Our target is a DUF4399 domain-containing protein from Gammaproteobacteria. The site spans several short strands and the loops around them, and offers a mix of nonpolar side chains, histidines and exposed backbone.

The target sequence is: MQKILLSLALFSLQIFSLELSPGLSNASVYFISPLNNQVVENKFIVKFGLKDFGVAPAGIPLDGTGHHHLIIDSKLPGFDLPIPADKNHVHFGKGQTETQVVLTPGVHTLQLLLGDYRHIPHDPPIFSKRISVNVQSN

We start from this 78-residue minibinder: QNVDVDDFEFSLTPVGIQLDPDGVLYVPYPVRSKKEKGLPLVVDVPKGDLSDEELLAILKEEFVEKYKIYRAMKAAQQ

The predicted pose of the binder on its target:
Amino acid sequence: MQKILLSLALFSLQIFSLELSPGLSNASVYFISPLNNQVVENKFIVKFGLKDFGVAPAGIPLDGTGHHHLIIDSKLPGFDLPIPADKNHVHFGKGQTETQVVLTPGVHTLQLLLGDYRHIPHDPPIFSKRISVNVQSN
Amino acid sequence: QNVDVDDFEFSLTPVGIQLDPDGVLYVPYPVRSKKEKGLPLVVDVPKGDLSDEELLAILKEEFVEKYKIYRAMKAAQQ
Repeated sequence: MQKILLSLALFSLQIFSLELSPGLSNASVYFISPLNNQVVENKFIVKFGLKDFGVAPAGIPLDGTGHHHLIIDSKLPGFDLPIPADKNHVHFGKGQTETQVVLTPGVHTLQLLLGDYRHIPHDPPIFSKRISVNVQSN
Repeated sequence: QNVDVDDFEFSLTPVGIQLDPDGVLYVPYPVRSKKEKGLPLVVDVPKGDLSDEELLAILKEEFVEKYKIYRAMKAAQQ
């Protein structure tokens, strides 16, 4: 049983190359909106930008492309593994560049991280500055 | 029809999990070309109770569409 599990893990590693997808030093990902420290309602639109790199749907292995992941109230993950999937890490695998976000009142942080076709960050990684938003109660 | 699924190897072993903005969990599955060296693609399938037959059918259908997009984008890159 343990040999079968080890073989399955090794097979998975062989399909996902350990080599990271190439990033570009001039590439940047950023928020079009909201602005840092913006006061927003509890339901608001987040719009993503990408400069000097291309947006592609997840699963398509093209150099110079990726898709956005939105990180909410969390630090950047490690850059050598798939980006987490939970309430703090939402992926936009169809190449979407905007989303509605619903957050409780208070200060929240937002950050963007680009994932490659395997949902793994590039090398060098392409991420935005972390911004804060002040979510008002209605 | 320019895509022959028999030119590809489909794995039913998932390689992760992803959450989309609508709260839907997706499971990525690798697909490897038998002809194009070093070309692994990934197909994300909504998480669910699928038989192996159902999963394989979905993977093949979704892969054909994704591979057509890949070819078009690659051709556009020159």

Every structure and outcome here is a computer's prediction of the interface, and none comes from an experiment. Each design is built on the best design so far and compared with it.

## Design 1: Leu41 and Gln77

We change binder Leu41 to Asn and Gln77 to Leu, and predicted affinity is far lower. Leu41, on a strand, rested against target Pro61, while Gln77, on the helix, hydrogen-bonded to the backbone of target Asp63. The variant cannot be placed reliably, and either substitution could be responsible.

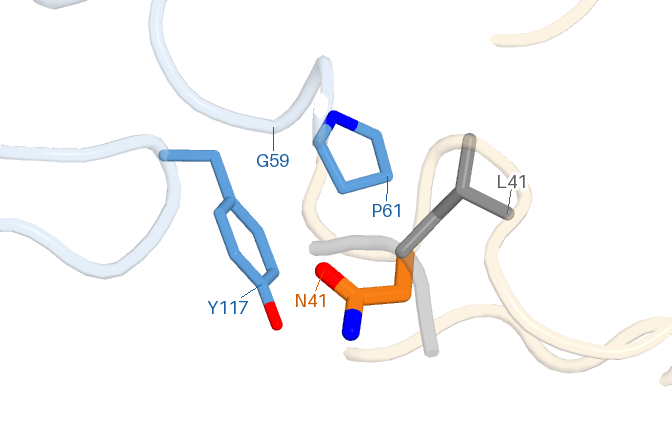
Leu41 to Asn near target Gly59, Pro61 and Tyr117, with the old side chain gray, the new one orange and the target blue. Dashes in these pictures mark polar contacts in a single prediction; the discussion ignores those that don't recur across predictions.

## Design 2: Leu41

Binder Leu41 to Tyr is computed to be unfavorable. Again no dependable bound arrangement emerges. Perhaps the space beside target Pro61 suits leucine better than a long, rigid ring.

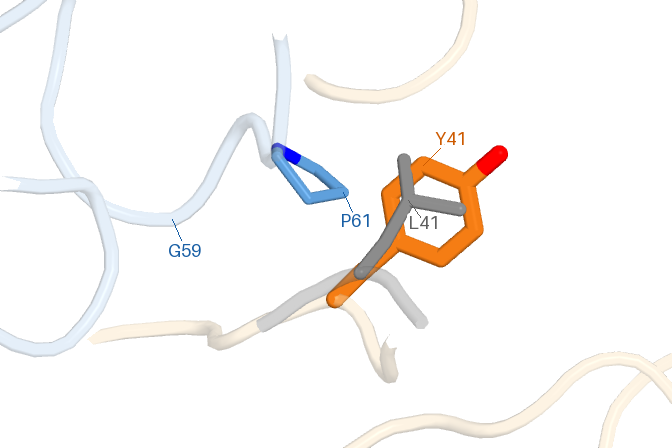
Leu41 to Tyr beside target Gly59 and Pro61.

## Design 3: Gln18 and Leu19

Binder Gln18 to Met with Leu19 to Ala comes out behind in the prediction. On this strand, Gln18 hydrogen-bonded to the target's Ile83 backbone and lay against His91 and His119. Leu19 covered target Ala85 and Asp86 and paired backbones with His91. The variant's placement is uncertain, but methionine lacks the amide and alanine covers less surface.

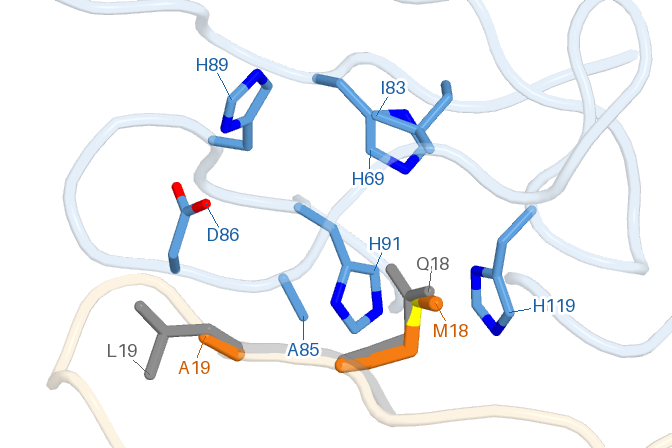
Gln18 to Met and Leu19 to Ala near target Ile83, Ala85, His91 and His119.

## Design 4: Lys66

On the binder's helix, Lys66 to Leu is favored by the calculation. Leucine gives up lysine's hydrogen bond to the target's Ala58 backbone but keeps contact with Gly59 and Ile60. A nonpolar side chain probably suits this greasy patch better than a charged one. We carry Leu66 forward.

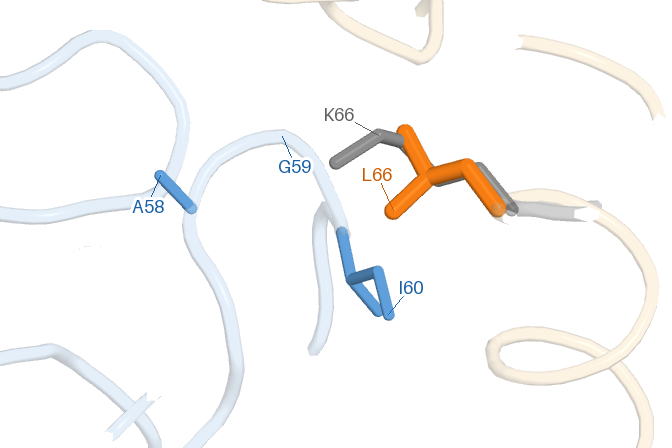
Lys66 to Leu beside target Ala58, Gly59 and Ile60.

## Design 5: Leu66

With binder Leu66 to Val, predicted affinity is lower. The shorter side chain only grazes target Gly59 and Ile60, and small gains elsewhere do not compensate. So reach appears to matter along with nonpolar character.

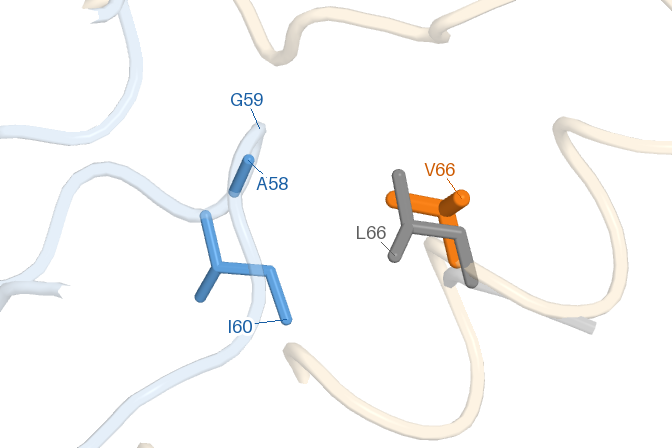
Leu66 to Val beside target Ala58, Gly59 and Ile60.

## Design 6: Pro21

Binder Pro21 to Ile is strongly disfavored by the calculation. This loop proline sat against target Val90 and Phe92, and without it the complex has no trustworthy arrangement. Isoleucine is nonpolar too, so the ring's shape or its restraint on the loop may be what counts.

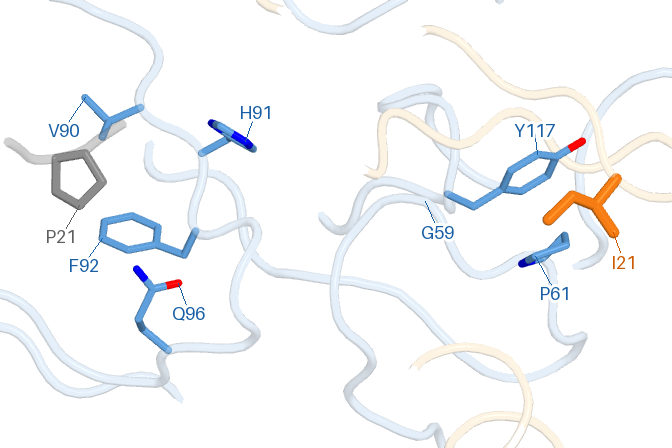
Pro21 to Ile, laid onto the earlier design's pose, near target Val90, His91 and Phe92.

## Design 7: Pro40

Binder Pro40 to Glu comes out ahead in the prediction. Both residues, on a strand, only brush target Pro61 and Tyr117, but glutamate also approaches Arg118, whose positive charge may attract it. Elsewhere, binder Asp20 gains a hydrogen bond to target His91, while binder Leu39 loses packing. We keep Glu40.

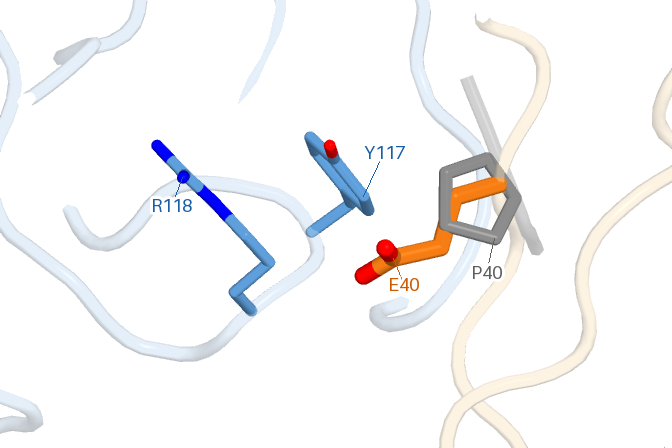
Pro40 to Glu near target Tyr117 and Arg118.

## Design 8: Strand and helix

We make binder Gln18 to Ala, Leu19 to Pro, Ile69 to Ser and Met73 to Gln, and predicted affinity is much lower. No reliable complex results. Alanine lacks Gln18's amide, and proline has no backbone NH to offer target His91. Polar residues also replace the helix's contacts with target Ile60, Ala56 and Leu62. We cannot apportion the blame.

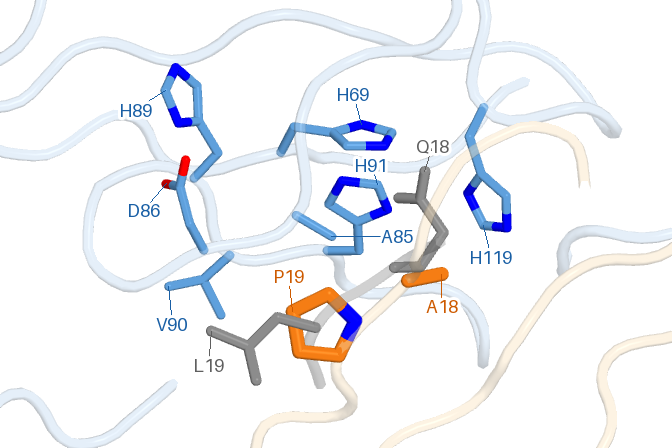
Gln18 to Ala and Leu19 to Pro near target Ala85, Asp86, His91 and His119.

## Design 9: Gln18

Binder Gln18 to Tyr, on its own, is computed to be unfavorable. The ring still lies against target His91 and His119, but the hydrogen bond to the Ile83 backbone disappears, and neighboring binder Leu19 and Asp20 lose contacts. Glutamine's amide seems to help seat this whole stretch.

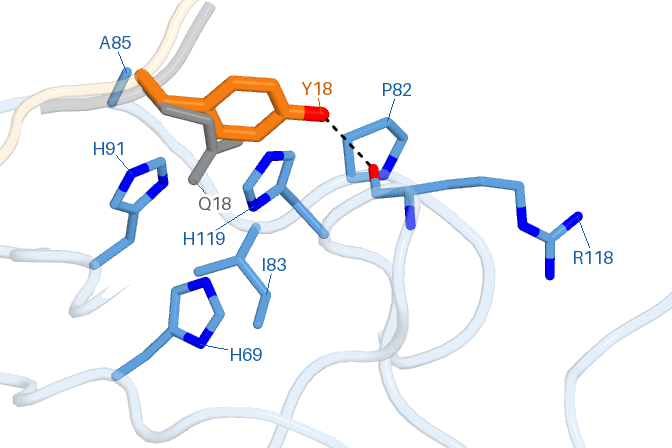
Gln18 to Tyr among target Ile83, His91 and His119.

## Design 10: Tyr70

On the binder's helix, Tyr70 to Glu comes out behind in the prediction. Tyrosine spanned target Ile60, Pro61 and Leu62, whereas glutamate reaches only Ile60, and binder Lys74 also lets go of Leu62. This nonpolar ridge probably prefers a broad ring to a charge.

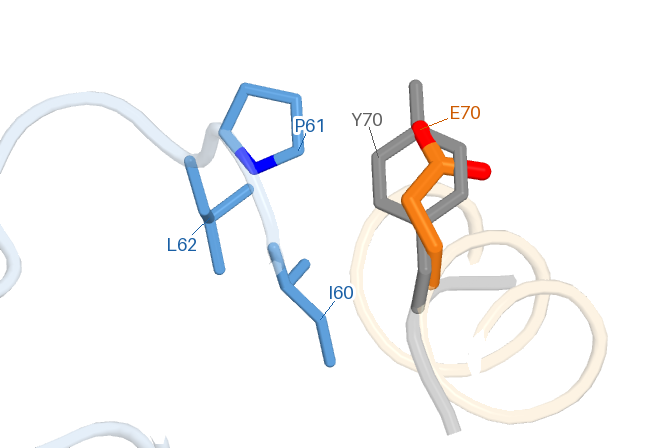
Tyr70 to Glu against target Ile60, Pro61 and Leu62.

## Design 11: Val42

The calculation heavily disfavors binder Val42 to Asp. Valine paired its strand backbone with target Gly59 and nestled against Tyr117 and Arg118. The variant finds no convincing placement. Despite the nearby arginine, burying a charge here is likely costly, and aspartate is a poor strand former.

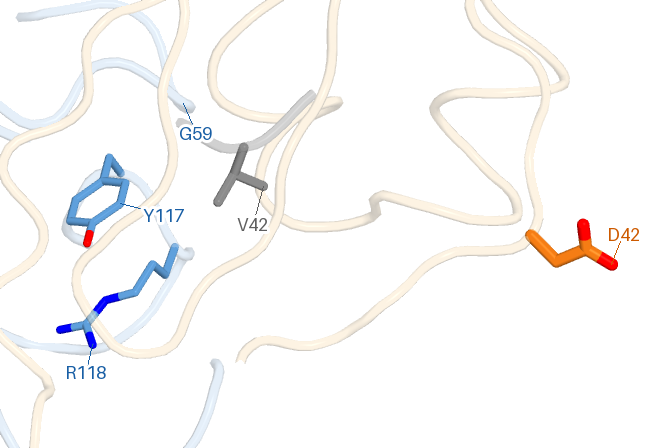
Val42 to Asp, laid onto the earlier design's pose, near target Gly59, Tyr117 and Arg118.

## Design 12: Positions 18, 19, 39 and 41

Together, binder Gln18 to Glu, Leu19 to Phe, Leu39 to Ile and Leu41 to Val are computed to be very unfavorable. Glu18 and Ile39 make no lasting contact, and Val41 scarcely reaches target Pro61. Phe19 meets target Ala85, His91 and His119, but the backbone pairing is gone, and binder Pro21 leaves target Val90 and Phe92. No single substitution can be singled out.

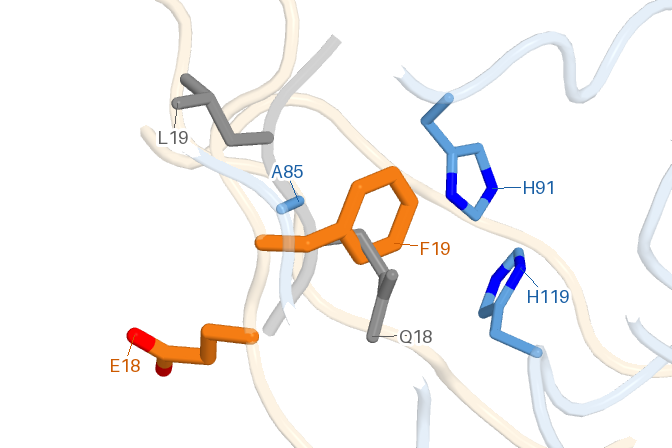
Gln18 to Glu and Leu19 to Phe near target Ala85, His91 and His119, with the old binder laid onto the new pose.

## Design 13: Positions 21, 42, 69 and 74

Binder Pro21 to Lys, Val42 to Ser, Ile69 to Leu and Lys74 to Val give lower predicted affinity. Lys21 only skims target Val90 and Phe92. Ser42 keeps target Gly59 and Tyr117 but loses Arg118. Leu69 holds on to target Ile60, while Val74 hardly meets Leu62. Looser packing in several places may add up.

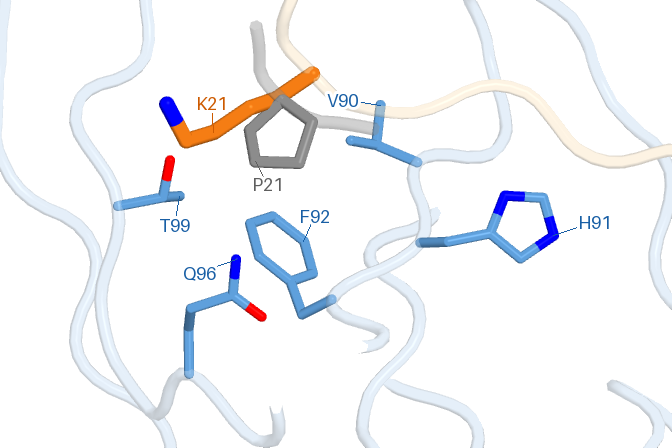
Pro21 to Lys near target Val90, His91, Phe92 and Thr99.

## Design 14: Ile17 and Pro28

Binder Ile17 to Glu with Pro28 to Ala is favored by the calculation. Both sit on strands. Position 17 still only brushes target Ile83 and Ala85, Ala28 gives up proline's contact with His119, and binder Asp20 loses its bond to target His91. The contacts do not explain the gain. Both substitutions go forward.

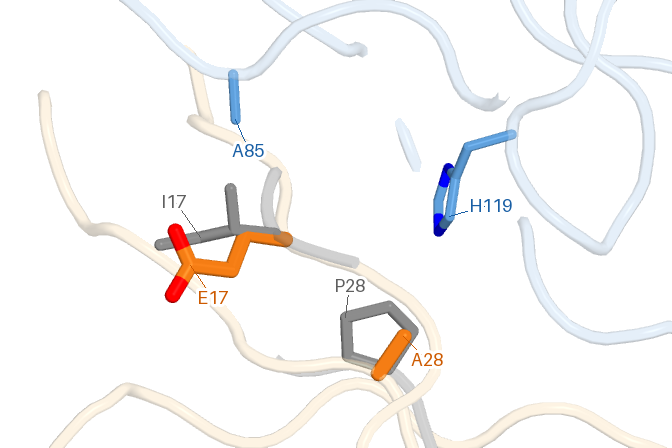
Ile17 to Glu and Pro28 to Ala near target Ala85 and His119.

## Design 15: Gln18 and Leu25

Binder Gln18 to Lys with Leu25 to Val comes out far behind in the prediction. Lysine stays against target His91 and His119 but loses the Ile83 hydrogen bond, as tyrosine did. Val25 drops a faint contact with target Ala85. Position 18 is a plausible culprit, though the pair is not separated.

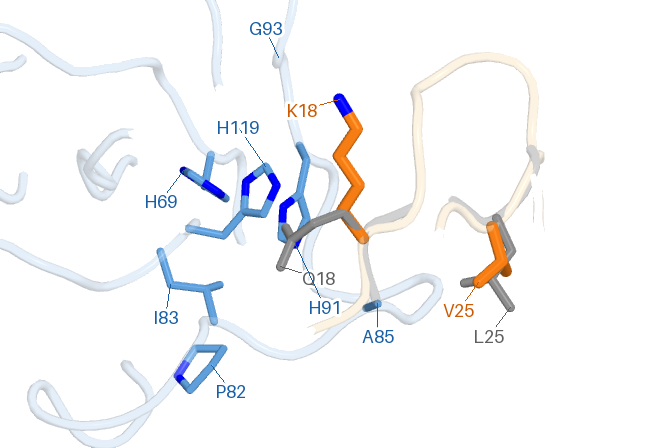
Gln18 to Lys and Leu25 to Val near target Ile83, Ala85, His91 and His119.

## Design 16: Tyr70

For binder Tyr70 to Gly, predicted affinity is lower. Glycine loses target Pro61 and only grazes Ile60 and Leu62, and binder Gln77 slips off Leu62. As with glutamate, the likely cost is leaving that ridge uncovered.

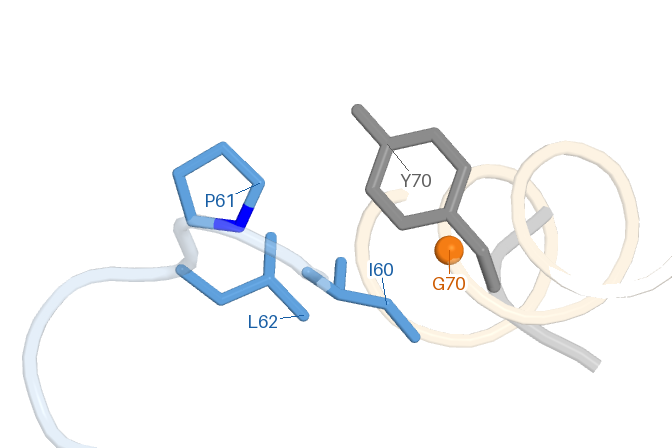
Tyr70 to Gly facing target Ile60, Pro61 and Leu62.

## Design 17: Positions 14, 16, 24 and 30

Binder Pro14 to Gly, Gly16 to Ser, Val24 to Ile and Pro30 to Ala are computed to be favorable together. None of these positions held a steady contact before. Now Ser16, on a strand, meets target Pro82, and binder Glu40 hydrogen-bonds to target Tyr117. Either contact may help, but the credit belongs to the set, and we keep all four.

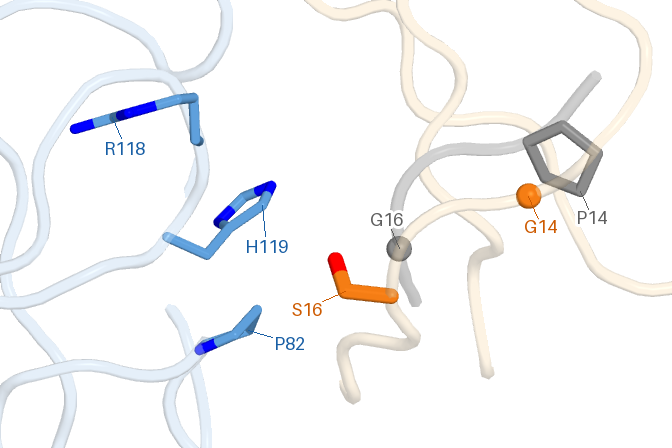
Pro14 to Gly and Gly16 to Ser near target Pro82, Arg118 and His119.

## Design 18: Asn2 and Lys68

Binder Asn2 to Pro with Lys68 to Arg comes out about level in the prediction. Neither the loop position nor the helix position engages the target, before or after. We leave both substitutions behind.

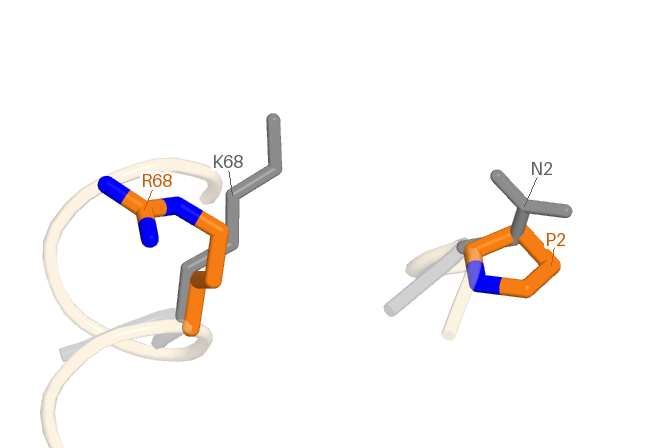
Asn2 to Pro and Lys68 to Arg, with no target residue close enough to draw.

## The resulting binder

The best overall is Design 17, with a confidently modelled interface and far higher predicted affinity than the start. It carries Gly14, Ser16, Glu17, Ile24, Ala28, Ala30, Glu40 and Leu66.

Its sequence is: QNVDVDDFEFSLTGVSEQLDPDGILYVAYAVRSKKEKGLELVVDVPKGDLSDEELLAILKEEFVELYKIYRAMKAAQQ

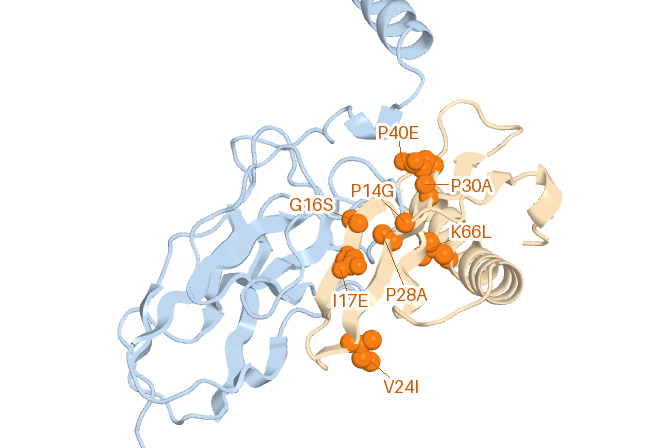
The final complex, with the target pale blue, the binder pale orange and side chains that differ from the start as orange spheres.

So what does this target want? Around its His91, the predictions favor binder Gln18 bonding to the Ile83 backbone, Leu19 pairing backbones with His91, and Pro21 against Val90 and Phe92. On another binder strand, they favor leucine at 41 against target Pro61, a compact nonpolar valine at 42 pairing with Gly59, and glutamate at 40 near Tyr117 and Arg118. Binder Asp44 bonds to target His119, but is never varied.

Along the target's ridge from Gly59 to Leu62, the predictions favor broad, largely nonpolar cover from binder Leu66 and Tyr70, with Ile69 and Met73 alongside. They argue against replacing Gln18 or Pro21, putting tyrosine at 41 or aspartate at 42, and shrinking or charging the side chains at 66 and 70.